A phenylalanine on one of the target's strands, with isoleucines and alanines for neighbours, was the most distinctive residue of this site. The target was a NinX family phage protein from Endozoicomonas atrinae, or possibly one domain of it, and the binder was a nanobody. All structures and binding effects described here were computed, and only experiments could confirm them.

Target sequence: MTPTDINQKIASIVGLNIKTTDTGITFIKTPNKPDRHYNPAQDWADGGPLIDRYSICLIPTVTDEWIAIIGNEHGLSAAFGSHYSPLTAACLAIIQHHELIGHIGMTPAH

Starting nanobody: QVQLQESGGGLVQPGGSLRLSCAASGTDTLSFLVGWYRQAPGKERELVASIFDDGNTNYAESVEGRFTISRDNVKNTLYLQMNSLKPEDTAMYYCRDFIRGSWGQGTQVTVSS

A model of the two together, with the target as the first chain:
Amino acid sequence: MTPTDINQKIASIVGLNIKTTDTGITFIKTPNKPDRHYNPAQDWADGGPLIDRYSICLIPTVTDEWIAIIGNEHGLSAAFGSHYSPLTAACLAIIQHHELIGHIGMTPAH
Amino acid sequence: QVQLQESGGGLVQPGGSLRLSCAASGTDTLSFLVGWYRQAPGKERELVASIFDDGNTNYAESVEGRFTISRDNVKNTLYLQMNSLKPEDTAMYYCRDFIRGSWGQGTQVTVSS
Repeated sequence: MTPTDINQKIASIVGLNIKTTDTGITFIKTPNKPDRHYNPAQDWADGGPLIDRYSICLIPTVTDEWIAIIGNEHGLSAAFGSHYSPLTAACLAIIQHHELIGHIGMTPAH
Repeated sequence: QVQLQESGGGLVQPGGSLRLSCAASGTDTLSFLVGWYRQAPGKERELVASIFDDGNTNYAESVEGRFTISRDNVKNTLYLQMNSLKPEDTAMYYCRDFIRGSWGQGTQVTVSS
């Protein structure tokens, strides 16, 4: 999964209105405001609020990889991401978290 | 250096069962986060299941309800119970210790008539 793919998936998960250029740069589009860069996989200004929102635990490992962990509502570890970048690991954990929620919570009520 | 050794692979018919084991060698124990990956020919290695030391587990959608990951902290061993095996489960299976970054050598699982 490329940084562009990760940024697009995260934007979709958090409900942002975005456009991505041919060179892979993602922008947030807000009515009556200038477009703003969105790069949570590589930019702490965008990824840091997600770490706070999802209460992500970041663990450096001896192999220079980072493990990012998201707990469930009971404080237990539920989802994780693994990457050399802590921001990318955090984004991967969020993506896994929403894949798990989507699987469990997608039973039609009708 | 911690080495991981998988065992329990083999040839089974569709609908069959296998139990994979992964043991850590040396003086170290398995870390608090361990799991199983698999790699089919021509495909990327994919995460199948993971388990935390508190017992919390995650499964790939394709194996949910059929596979059960477990760990035995006395024997320092990770397990994967595979039931209702399908031809698409055919792959090389690897255990991984995520905190130590260790991989096993792999054990082949083949599901064929």

Residues are numbered sequentially along each chain, with no antibody numbering scheme. Every swap was made in the nanobody, and each step was compared with the baseline, the best design up to that point. The starting nanobody had no reliable placement on the target.

What the first step, F98L with I99F in CDR3, did was boost predicted binding, and the pair became the baseline. A defined complex emerged, with L98 against target F80. F99 lay against target I59, T61 and V62 and shared a backbone-to-backbone hydrogen bond with V62. The larger ring may have anchored the loop on this mostly nonpolar patch, though neither swap was tested alone.

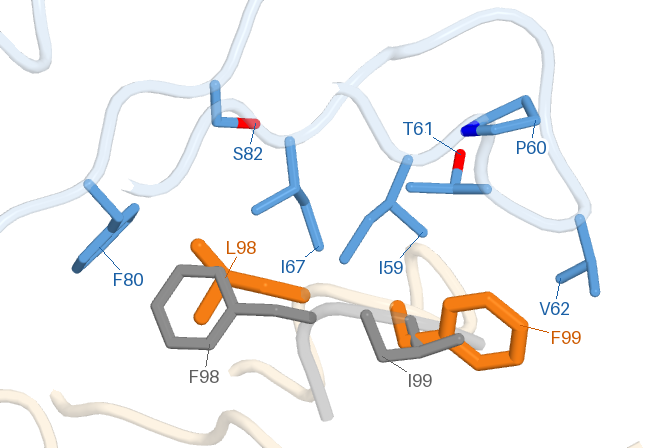
I99F and F98L near target I59, V62 and F80, with old side chains gray, new ones orange and target residues blue. Here and below, any dashes link polar atoms that lie close in one sampled model; the text goes by what most predictions agree on, which may be fewer bonds.

N58I, in CDR2, brought a large predicted affinity loss. N58 had hydrogen-bonded to Q96 on a target helix and rested against both it and target L100. Isoleucine cannot make that side-chain bond, which this baseline may have needed, and the variant found no settled pose.

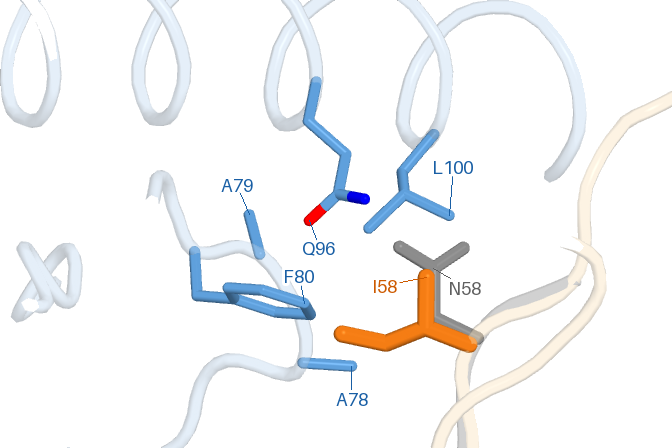
N58I, overlaid on the baseline pose, near target A78, Q96 and L100.

The nanobody carrying F32Y, in CDR1, fell far short of the baseline in predicted binding. F32 had touched target I59, whereas the variant could not be placed reliably. Tyrosine adds only a hydroxyl, so a polar group was probably unwelcome beside this hydrocarbon surface.

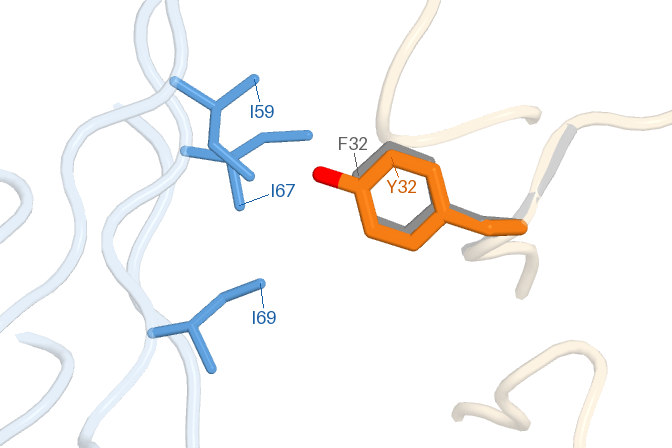
F32Y, overlaid on the baseline pose, near target I59, I67 and I69.

The effect of N58D with R100K was to reduce predicted binding sharply, leaving no dependable complex. Aspartate replaced the amide that bonded to target Q96 with a charge, close to the nonpolar target L100. The nanobody's R100, in CDR3, had only grazed target V62 and T63, so position 58 was the likelier cause.

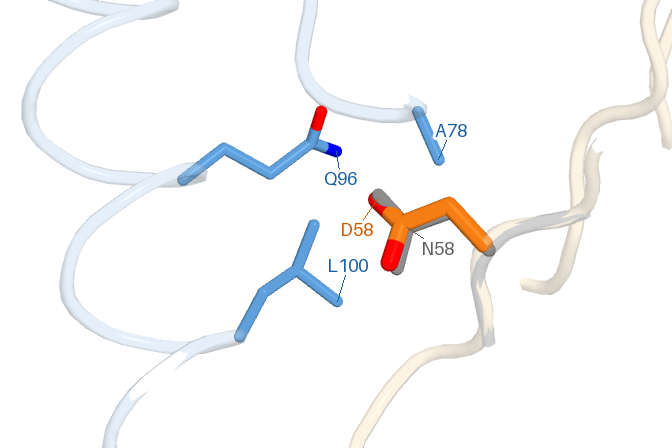
N58D, overlaid on the baseline pose, near target A78, Q96 and L100.

F32G with G101L gave a steep drop in predicted affinity, and the pose became uncertain. The first swap removed the ring that met target I59. The second added bulk in CDR3 where glycine had just brushed target T63. Either lost packing or crowding could have been responsible.

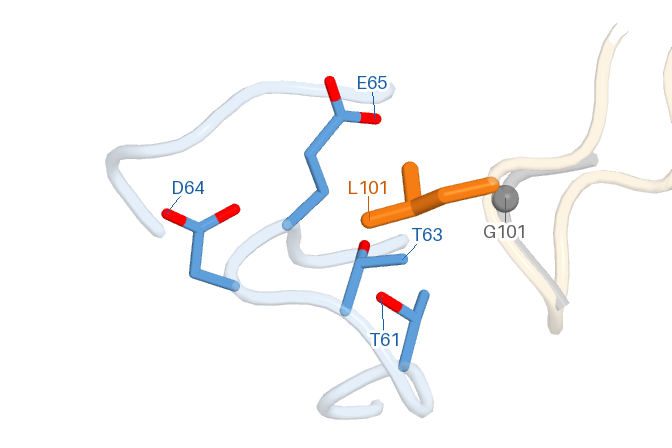
G101L, overlaid on the baseline pose, near target T61, T63 and E65.

Carrying N56R and F99I, the nanobody was predicted to bind far less well than the baseline. N56, in CDR2, had only skimmed target L76, S77 and A78, but F99 had supplied the contacts with target I59, T61 and V62. Like the starting design, this variant had isoleucine at 99 and no clear pose, which suggested that the ring mattered, although the arginine may also have hurt.

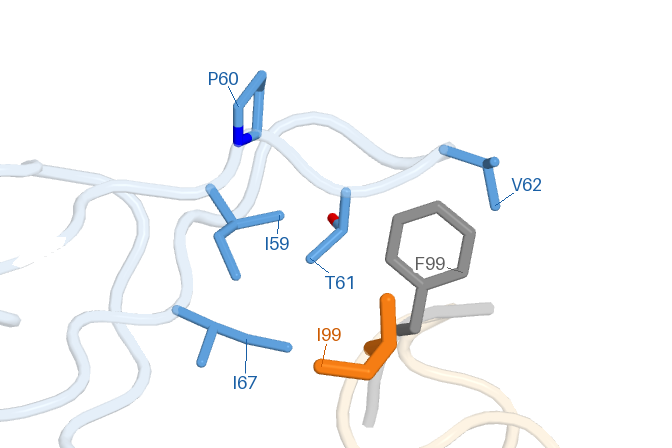
F99I, overlaid on the baseline pose, near target I59, T61 and V62.

What R100Y did was raise predicted binding, and it joined the baseline. Arginine had hardly reached target V62 and T63, whereas tyrosine settled against V62. A flat ring probably covered the valine better than a flexible, charged chain, and as a lone swap it could take the credit.

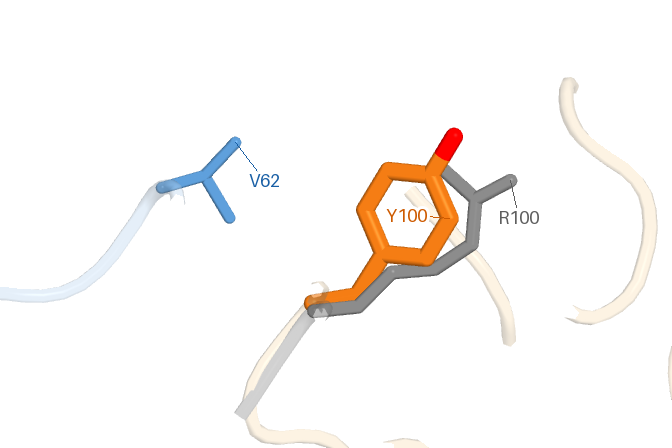
R100Y beside target V62.

L33N with L98I led to a large loss of predicted affinity, with no trustworthy pose. L33, in CDR1, had lain against target I67 and F80, and L98 also against F80. Both flanks of that ring thus changed at once, one to a polar amide and the other to a shape that branches closer to the backbone.

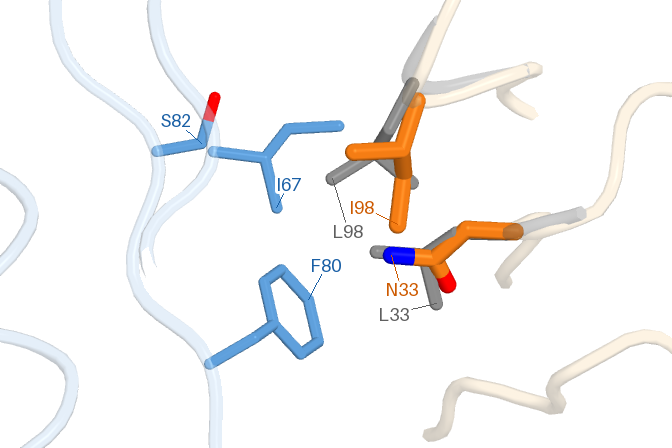
L98I and L33N, overlaid on the baseline pose, near target I67, F80 and S82.

The version with L33R and N58I trailed the baseline badly in predicted binding and lacked a stable placement. Arginine put a charge where leucine had met target I67 and F80. Isoleucine displaced an asparagine that by now bonded to the backbone of target A78 and touched target L100. Since N58I had already lost on its own, the arginine's share was unclear.

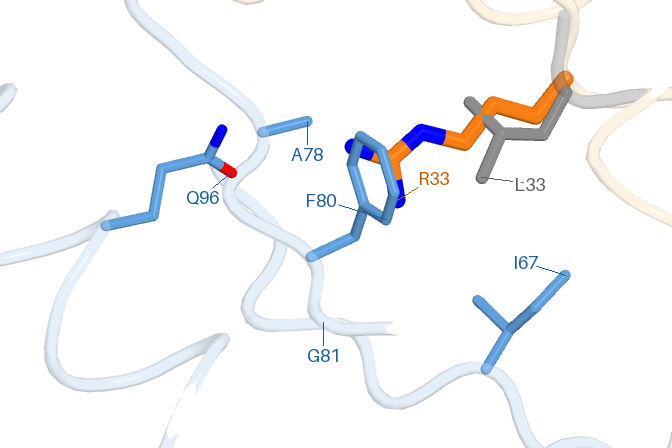
L33R, overlaid on the baseline pose, near target I67, A78 and F80.

Together, N56D and G101F cut predicted binding severely, and no convincing complex remained. N56 had made only glancing contact with target G75 and A78, as had G101 with target T63. Such faint contacts did not explain the loss, though a new charge or a ring in place of glycine might have been hard to accommodate.

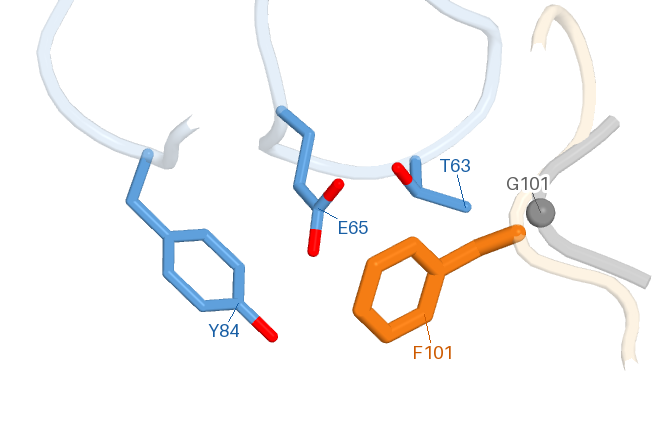
G101F, overlaid on the baseline pose, near target T63, E65 and Y84.

G101H produced a large predicted affinity loss. Where glycine had scarcely met target T63, histidine hydrogen-bonded to target T61, T63 and E65 and leaned on the last two, while N56 gained contact with target A78. However, the backbone bond between F99 and target V62 disappeared. A large side chain at 101 may have pushed CDR3 out of position, a reading that also fitted the leucine and phenylalanine variants.

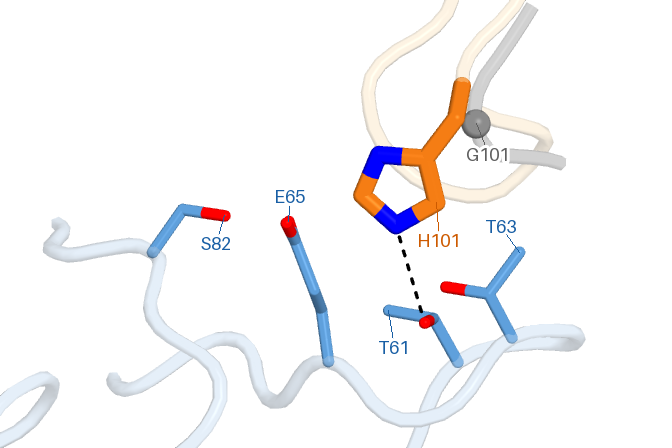
G101H among target T61, T63, E65 and S82.

With F32Y and F52I, the nanobody ranked far below the baseline in predicted binding and had no firm pose. F32 had been touching target I59 and I67, while F52, in CDR2, had spanned target I69, A78 and F80. The smaller isoleucine probably covered less, but the hydroxyl at 32 had been costly even alone.

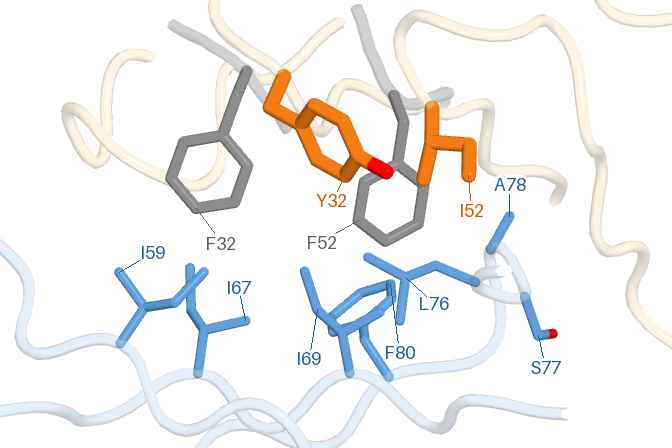
F52I and F32Y, overlaid on the baseline pose, near target I59, I67, I69 and F80.

What T57S and L98F did was improve predicted binding, and both were carried forward. In CDR2, T57 had been at the fringe of target A78, whereas S57 made a hydrogen bond through its backbone to target S77. The restored F98 reached target I67 and S82 as well as F80, the leucine's only partner. The ring may have paid off now that F99 held the loop, but the two swaps were not separated.

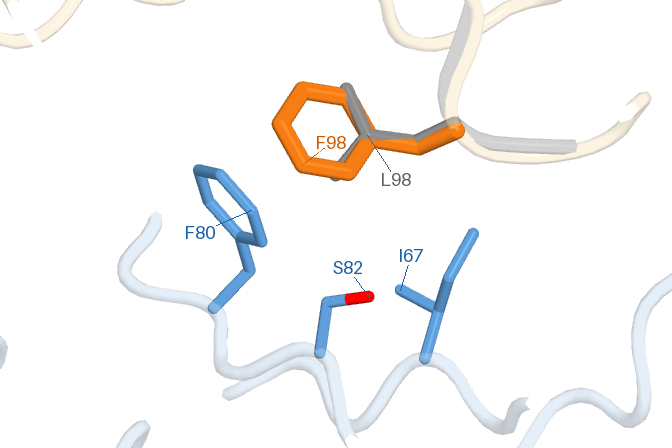
L98F near target I67, F80 and S82.

N58I with R96K yielded a predicted affinity gain and became the baseline. Position 58 traded its hydrogen bond to the backbone of target A78 for broad packing against target A78, A79, F80, Q96 and L100. In CDR3, R96 had formed a salt bridge with target E65, which K96 barely approached. CDR2 also rearranged its contacts: D54 met target L76 and bonded to the backbone of target S77, F52 moved from target A78 to S77, and S57 lost its bond. N58I had lost heavily twice before, so its value apparently depended on the lysine, the swaps accepted in between, or both.

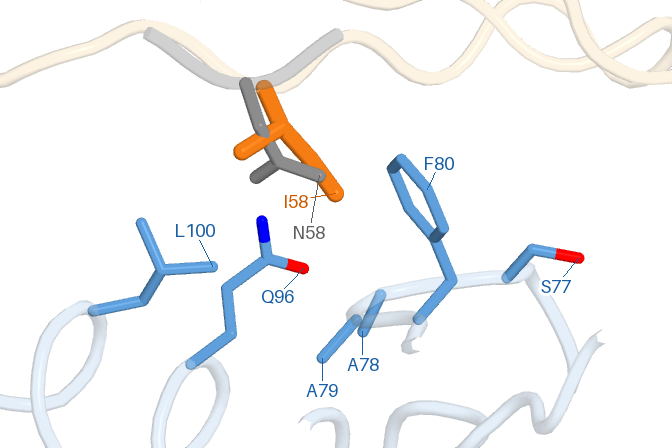
N58I among target A78, A79, F80, Q96 and L100.

The nanobody bearing F52W and F98L greatly underperformed the baseline in predicted binding. Tryptophan kept target I69 and picked up A78 but gave up S77 and F80, while L98 kept target F80 and lost S82. L33 left target I67, and D54 lost its contact with target L76 and its bond to the S77 backbone. There were gains too: K96 formed a salt bridge with target E65, framework E44 bonded to the backbone of target M1, and F99 touched target I59. Because earlier baselines had tolerated L98, the oversized tryptophan was the stronger suspect.

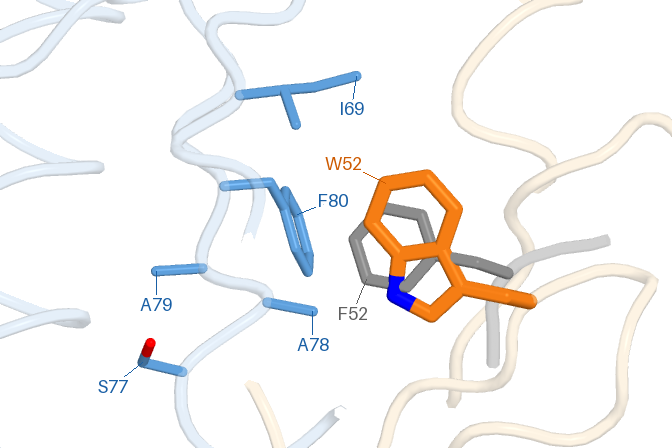
F52W near target I69, S77, A78 and F80.

The result of N56V with F98S was much weaker predicted binding and an unresolved pose. Valine lacked the amide with which N56 had presumably bonded to the backbone of target S77. Serine was too small and polar to replace the ring against target F80 and S82. Either change might have been enough.

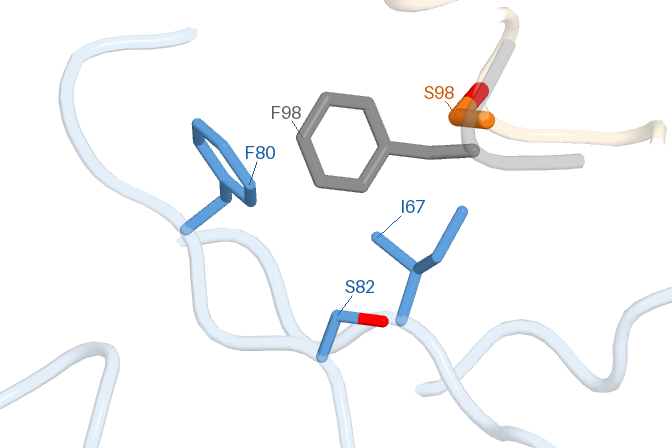
F98S, overlaid on the baseline pose, near target I67, F80 and S82.

The best design was therefore the one formed by N58I with R96K. It differed from the start by T57S, N58I, R96K, I99F and R100Y and was predicted to bind far better, although its modelled interface was only moderately certain.

Final nanobody: QVQLQESGGGLVQPGGSLRLSCAASGTDTLSFLVGWYRQAPGKERELVASIFDDGNSIYAESVEGRFTISRDNVKNTLYLQMNSLKPEDTAMYYCKDFFYGSWGQGTQVTVSS

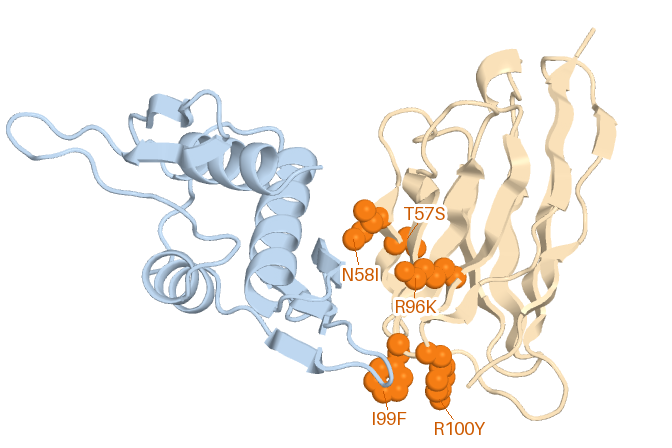
The final complex, with the target pale blue, the nanobody pale orange and side chains that differ from the start as orange spheres.

The predictions favored a largely nonpolar cover around target F80, supplied by the nanobody's L33, F52, I58 and F98 together with framework L47 and S50. They favored phenylalanine at 32, against target I59 and I67, and at 99, beside target T61 and V62 with the backbone bond to V62 intact. Tyrosine beat arginine at 100, while isoleucine at 58 succeeded only in the later background. Polar recognition gathered at target S77, which bonded to the nanobody's D54 and N56.

The clearest things to avoid were a hydroxyl on the ring at 32 and bulk at 101, where glycine prevailed. On the weaker evidence of paired swaps, the predictions also disfavored polar residues at 33 and 98, a larger or smaller side chain at 52, and any of the replacements tried for N56. New hydrogen bonds and salt bridges were not enough when established contacts were lost along the way.